Mutating a minibinder against an archaeal exosome protein

The starting design is a 77-residue minibinder that lays two helices against an exosome protein from Archaea.

Target sequence: MPLHNIRWRTVTSGVDEELVFANALEWLCGSGELVEIEHTKSYHGSDLHIVSANLEKRAMARTAVARLGSETLQDIIDGLGRHIDEETKTIHIRLRLGDLLSGKVVLGEPGEYRCLKGQIKLQVYPGDDIYSVAEKLLTTAKARAERQGWPEPPVSAGEEE

Starting binder: SKEEKEKKERKELLRLLAKFLAIIYLARFAISDIEDGTEEEREKAKEYLKKALENMRKFMENDLPRMMELEEKVAKQ

In silico complex, binder last:
């Protein structure tokens, strides 16, 4: 499976927003134990609240990619050129917070406010085409999502009727 | 240990507060789009609002008693 990790990150300006993003990440990752909140300063000295989850183990990262769901994975495949950063060998995605809170995974537009940012670090060997590697990864993840019925609804607060 | 138990209780309370705030935030987001959105955005926002209300009902039934218990415990720490 051609990936190293997946990292989720957002920067917020308020304590209530950081908790909201943390809740969304807990659902997306399947565990609140992976969610980290960091308080720091911007270059200009303003308070920054960073909410993140770093899935460094390949098995966990593969599962997290598949949990994005068939429709979202296909949307990434369909616009793959917009998502790949060849220099860093990374797939960049944005997820709309409002949809995450409602139990759905929907891509946000570039620059869209209140998005969760994701980075999928690809394992690309010399001679491999990064677009082929990424497409194979996403296609495999899509097939798994279809078999599992992902994304799943939130377990404790957002269960389907 | 006592210290570990108290830390876990504070973390659990914070997670329940985060869940509560997420429900409120979804409702606020939906109301904003209902008032100021296009017809398509308003229809989507009605779905968000319905989900927020469902989530609030479930939170009140399943999570609120535990959150109240933890608030009392944490206040004594």

All structures and outcomes here are a model's predictions, plausible but unverified by experiment.

On the binder's first helix, Leu14, Ala18 and Leu21 gather around target Leu19, Arg15 forms a salt bridge with target Glu26, and Ala22 rests on target Asn23. Binder Tyr25 lies against target Glu17, Val20, Leu97 and Leu101 and hydrogen-bonds to target Arg114, while neighboring Leu26 covers target Gly98 and Leu101. From the second helix, Lys44 and Tyr48 engage target Asp99, and Lys51 leans on target Ser102. Each mutant is compared with its parent, the best design so far.

1. Glutamate in place of Lys7 presumably leaves the binder on par with the parent in predicted binding. Neither side chain keeps up any contact with the target, which probably explains why reversing the charge matters so little. Binder Tyr25 slips off target Leu101 at no apparent cost. Lys7 stays.

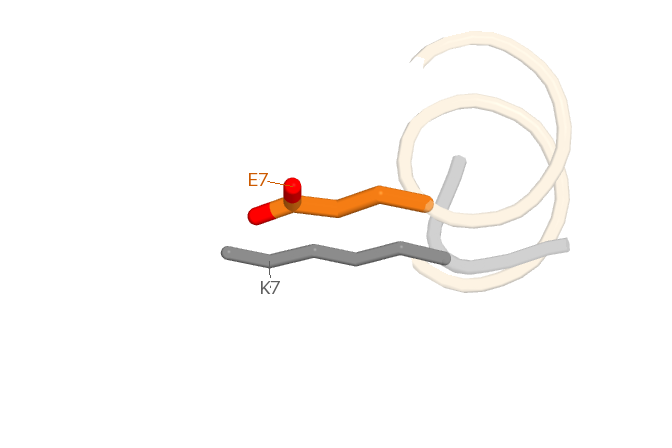
Glutamate in place of Lys7, with the old side chain gray and the new one orange; target residues, blue in the close-ups, are too distant to appear here. The close-ups each come from a single predicted structure, whose polar contacts are dashed; the text follows the consensus of the predictions, so the two can differ.

2. Judged against the parent, tyrosine in place of Lys19 confers diminished predicted binding. The lysine only grazes target Asn23, Ser156 and Ala157, yet the mutant cannot be placed reliably on the target. A rigid ring may fit this edge less easily than a flexible chain, and Lys19 is kept.

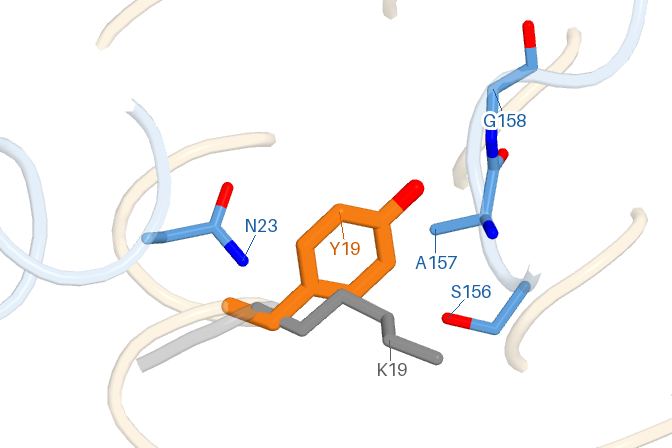
Tyrosine in place of Lys19, overlaid on the parent's pose, with target Asn23, Ser156, Ala157 and Gly158.

3. For valine in place of Ala18, modelled binding is lower. The alanine sits directly against target Leu19, and with valine the binding geometry becomes uncertain. There may be too little room for a branched side chain, and valine also suits helices less well. Ala18 remains.

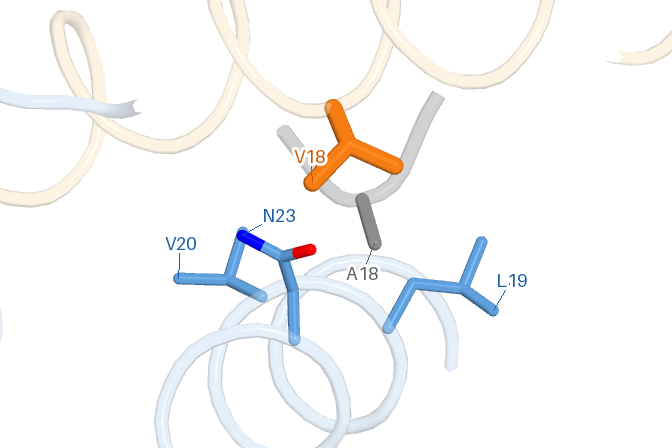
Valine in place of Ala18, beside target Leu19, Val20 and Asn23.

4. With glycine in place of Ala22, the binder is expected to hold the target less firmly. The methyl group that rests on target Asn23 is gone, and no dependable arrangement emerges. Lost packing and a more flexible helix could both contribute, so the parent keeps its alanine.

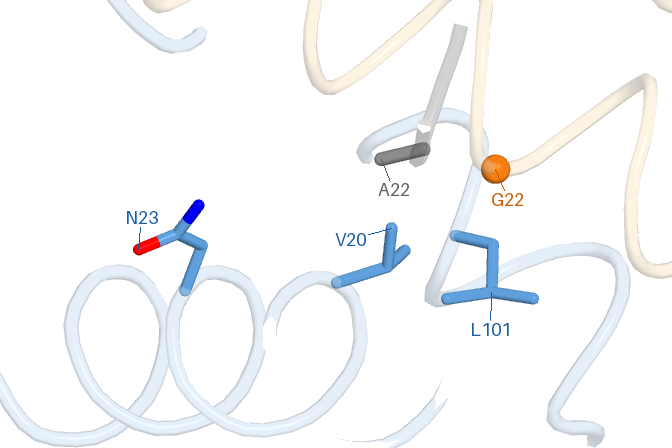
Glycine in place of binder Ala22, with target Val20, Asn23 and Leu101.

5. Tyrosine in place of Lys51 is predicted to make the binder inferior to the parent. Lysine lies against target Ser102, whereas the mutant has no clear placement. The aromatic ring may be too bulky for this part of the second helix, and it is dropped.

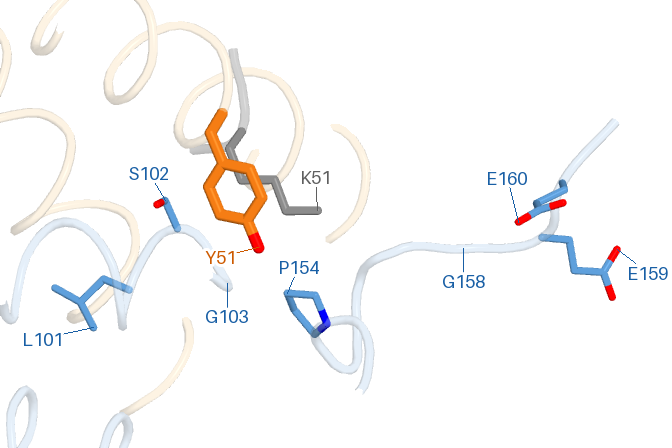
Tyrosine in place of Lys51, with target residues including Leu101, Ser102, Gly103 and Pro154.

6. Relative to the parent, leucine in place of Arg15 confers improved binding in the model. The salt bridge to target Glu26 gives way to packing against target Gly32, a loop residue. The binder shifts, its Leu26 leaves target Gly98, and its Lys11 gains hydrogen bonds to the backbone of target Glu33 and Val35. The shorter, nonpolar side chain plausibly lets the helix settle against that loop. This mutant becomes the parent.

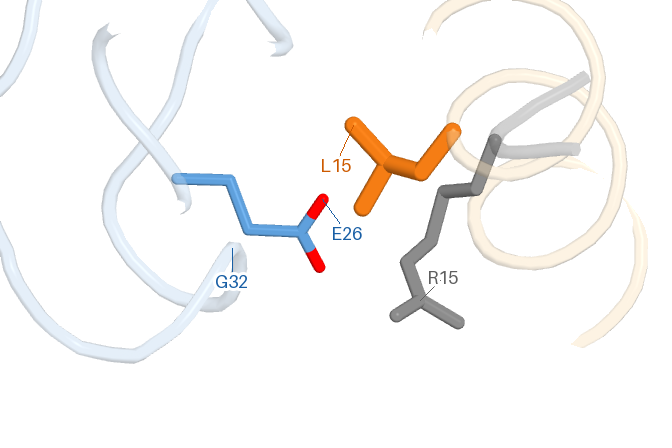
Leucine in place of Arg15, near target Glu26 and Gly32.

7. For valine in place of Ala18 together with tyrosine in place of Asn55, computed binding is much lower. In the parent, Ala18 meets target Leu19 and Asn55 just brushes target Leu101; the mutant finds no trustworthy fit. Valine is unfavorable alone in mutant 3, but the tyrosine's share cannot be separated out. Neither is kept.

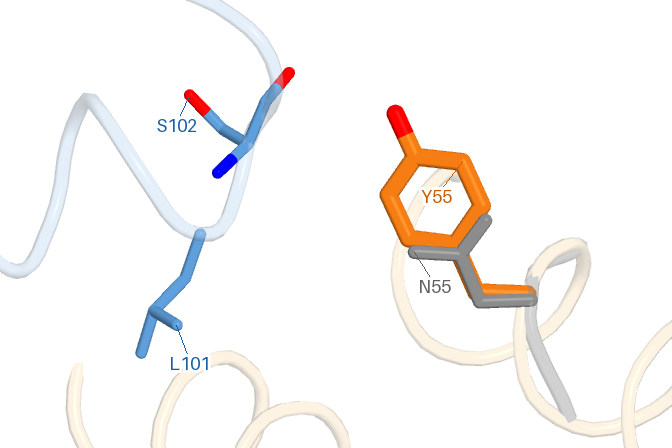
Tyrosine in place of Asn55, overlaid on the parent's pose, with target Leu101 and Ser102.

8. With glutamate in place of Lys44, the binder is predicted to grip the target less firmly. Lysine forms a salt bridge with target Asp99, although it also lies near positively charged target Arg96. Glutamate makes no lasting contact, and the bridge from binder Glu47 to target Lys104 disappears too. Repulsion from Asp99 is a reasonable guess at the cause. Lys44 stays.

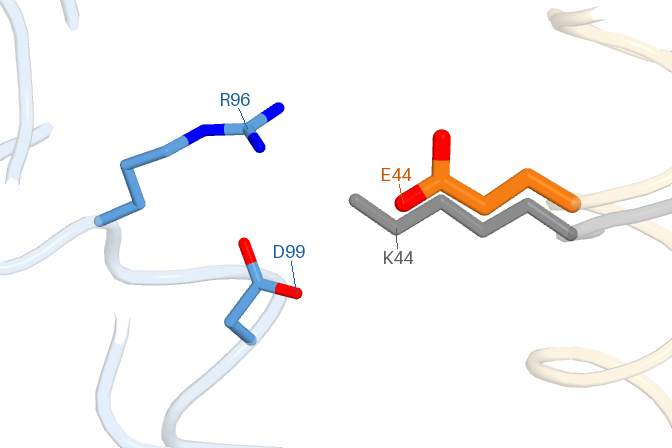
Glutamate in place of Lys44, with target Arg96 and Asp99.

9. In terms of modelled binding, tyrosine in place of Lys44 makes the binder far inferior to the parent. Tyrosine cannot form the salt bridge to target Asp99, and the complex is too uncertain to show new contacts. A large ring probably sits poorly on this charged patch. The parent is unchanged.

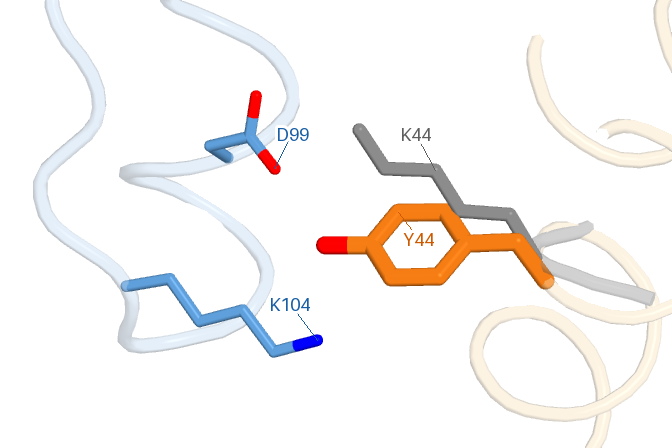
Tyrosine in place of Lys44, overlaid on the parent's pose, with target Asp99 and Lys104.

10. Compared with the parent, phenylalanine in place of Leu15 confers weaker predicted binding. Leucine touches target Gly32, while the ring also reaches target Ala22, Glu26 and Val35. However, binder Lys51 loses target Ser102, suggesting that extra bulk here disturbs the fit elsewhere. Touching more of the target need not help, and Leu15 is retained.

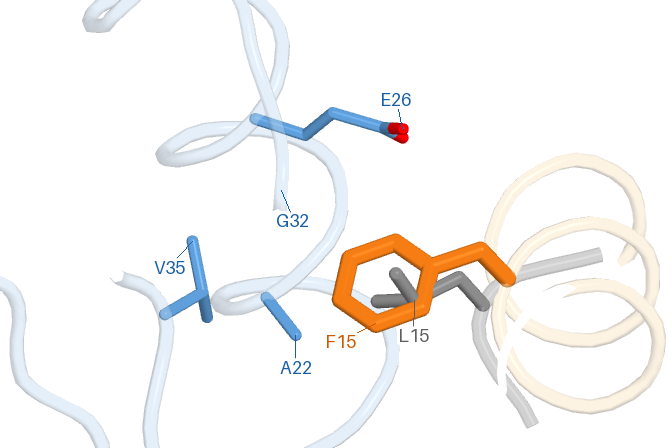
Phenylalanine in place of Leu15, among target Ala22, Glu26, Gly32 and Val35.

11. For phenylalanine in place of Leu14 plus aspartate in place of Ala18, expected binding is far lower. Both original residues press against target Leu19, and the mutant has no convincing position on the target. A charge beside that hydrophobic side chain could be costly, as could crowding by the ring, but this pair cannot tell us which. Both are discarded.

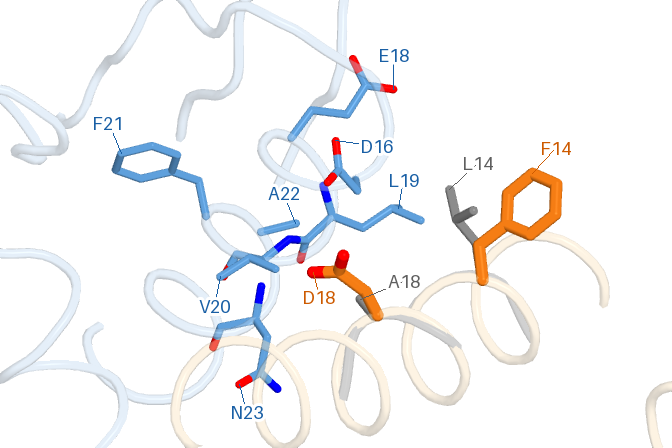
Phenylalanine in place of Leu14 and aspartate in place of Ala18, overlaid on the parent's pose, with target residues including Asp16, Leu19, Val20 and Asn23.

12. With alanine in place of Lys51, the modelled binder holds the target more firmly. Alanine still meets target Ser102, while binder Leu26 regains target Gly98 and binder Asn55 hydrogen-bonds to the backbone of target Leu101. Binder Lys44 trades one positive neighbor, target Arg96, for another, target Lys104. Taken with the tyrosine in mutant 5, this suggests that a small side chain lets the second helix sit closer. Ala51 is carried forward.

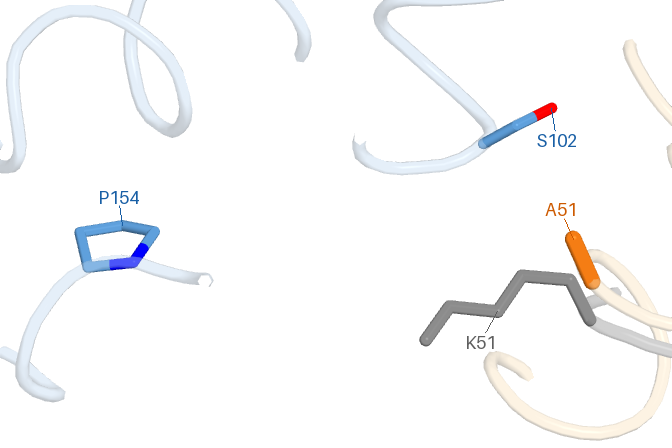
Alanine in place of Lys51, with target Ser102 and Pro154.

13. Arginine in place of Leu14 makes the binder much inferior to the parent in predicted binding. Leucine nestles against target Leu19, whereas arginine finds no stable partner. Binder Lys11 also loses its hydrogen bonds to the backbone of target Gly32, Glu33 and Val35. Binder Tyr25 picks up target Glu17, and binder Lys44 is again near target Arg96. Leu14 appears to anchor this end of the helix, and it stays.

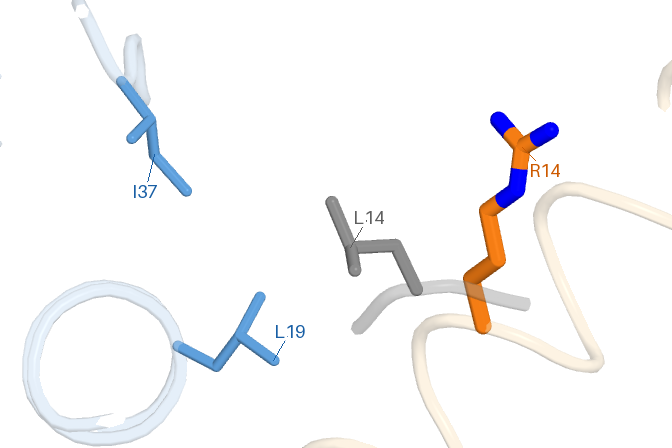
Arginine in place of Leu14, with target Leu19 and Ile37.

14. Judged against the parent, valine in place of Tyr25 confers diminished computed binding. Valine touches target Glu17 and Leu101 but gives up the ring's packing against target Val20 and Leu97 and its hydrogen bond to target Arg114. The binder moves, so that its Arg28 forms salt bridges with target Asp16 and Glu17 while its Lys11 releases the target loop. The new charge pairs apparently do not make up the loss. Tyr25 is kept.

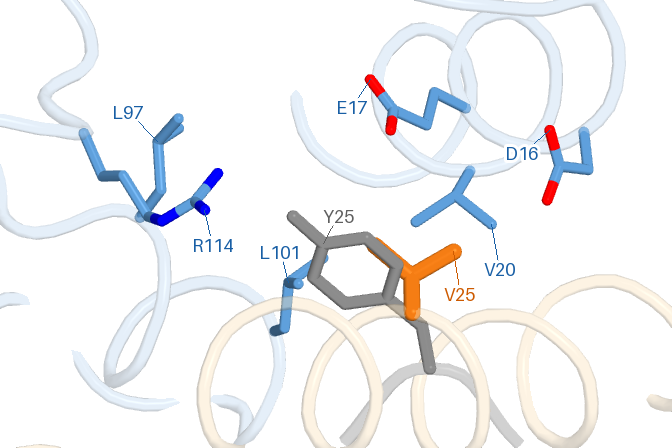
Valine in place of Tyr25, with target Asp16, Glu17, Val20, Leu97, Leu101 and Arg114.

15. For arginine in place of Ala22, predicted binding is much lower. The alanine fits against target Val20 and Asn23, and the arginine mutant cannot be seated with any certainty. Given the glycine result as well, this spot seems to suit a methyl group and lack room for a long, charged chain. The alanine remains.

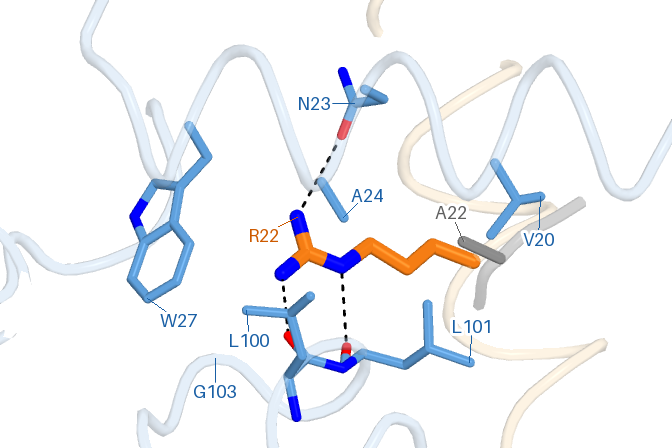
Arginine in place of binder Ala22, with target residues including Val20, Asn23, Trp27 and Leu101.

16. With leucine in place of Phe29, the binder is expected to hold the target more tightly. Phenylalanine only skims target Arg114, and leucine is similarly light on target Gly98 and Arg114. Elsewhere, binder Ala22 reaches target Leu101 and binder Tyr48 hydrogen-bonds to the backbone of target Asp99. Trimming the ring may let these residues settle. Leu29 joins the parent.

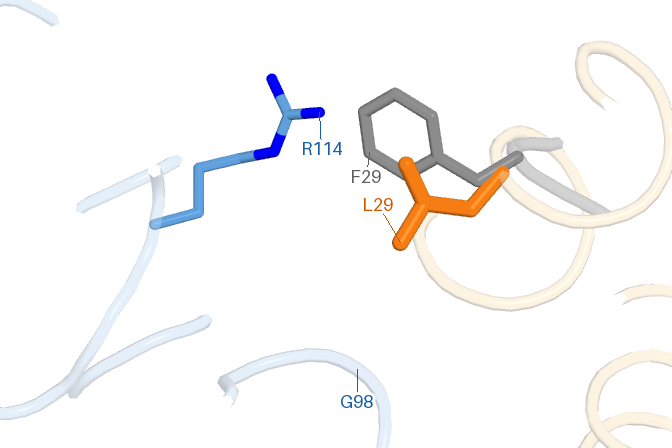
Leucine in place of Phe29, near target Gly98 and Arg114.

17. Valine in place of Leu21 together with glutamine in place of Lys44 makes the binder superior to the parent in modelled binding. Valine keeps the contact with target Leu19. Glutamine gives up the salt bridge and only brushes target Arg96 and Asp99, and binder Ala22 loses target Leu101. These contacts do not explain the gain, and neither mutation can be credited alone. Both are carried forward.

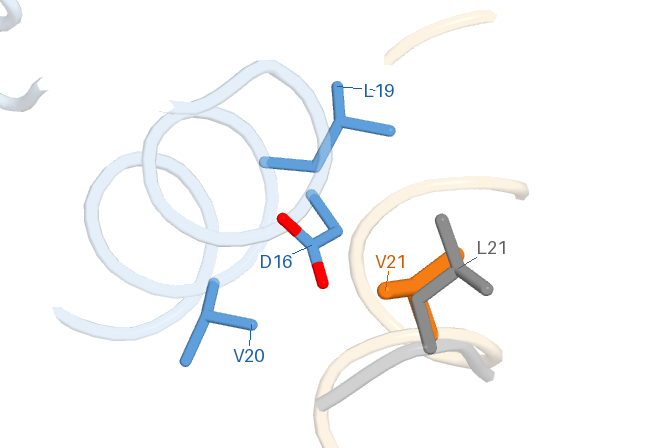
Valine in place of Leu21, with target Asp16, Leu19 and Val20.

18. Against the parent, histidine in place of Tyr25 plus tyrosine in place of Lys58 confers greatly diminished predicted binding. Histidine retains target Val20 but loses target Leu97, Leu101 and the hydrogen bond to Arg114. Binder Tyr58 keeps the lysine's contact with target Val155 and adds target Ser156. The losses at position 25 echo mutant 14, though either mutation could contribute. Neither is adopted.

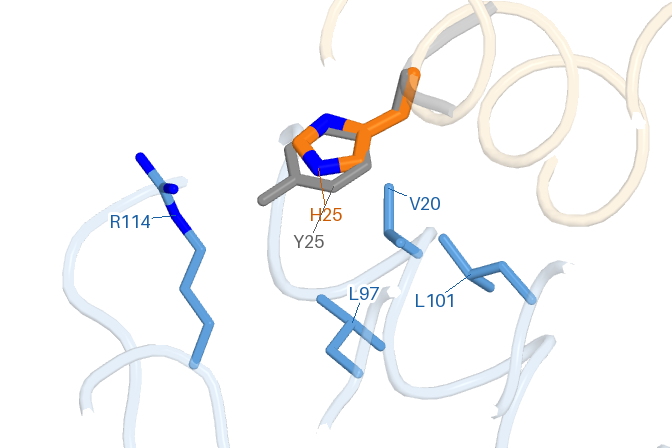
Histidine in place of Tyr25, with target Val20, Leu97, Leu101 and Arg114.

The best design overall is mutant 17, which carries Leu15, Val21, Leu29, Gln44 and Ala51 and is predicted to bind far better than the start.

Final binder: SKEEKEKKERKELLLLLAKFVAIIYLARLAISDIEDGTEEEREQAKEYLKAALENMRKFMENDLPRMMELEEKVAKQ

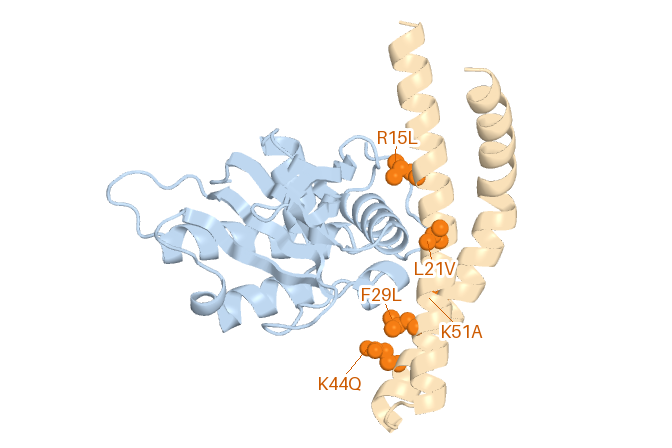
The final complex, with the target pale blue, the binder pale orange and the side chains that differ from the start as orange spheres.

For this target, the predictions favor a first helix with a compact, nonpolar face. Binder Leu14, Ala18 and Val21 surround target Leu19, and binder Ala22 fits against target Val20 and Asn23. At binder position 15, leucine does better than arginine or phenylalanine, and it goes with Lys11 hydrogen-bonding to the backbone of target Gly32, Glu33 and Val35. Position 25 favors tyrosine, whose ring covers target Val20, Leu97 and Leu101 and which also hydrogen-bonds to target Arg114.

On the second helix, the favored design has Tyr48 hydrogen-bonded to target Asp99, a small residue at 51 against target Ser102, and Asn55 reaching the backbone of target Leu101. Binder position 44 accepts lysine or, at least alongside Val21, glutamine, so its salt bridge seems dispensable.

The predictions argue against arginine at binder position 14, larger side chains at 18 or 22, glycine at 22, valine at 25, glutamate at 44, and aromatic rings at 15, 19, 29, 44 or 51. Away from the tyrosines at 25 and 48, they generally favor modest side chains, which appear to let both helices lie close to the target.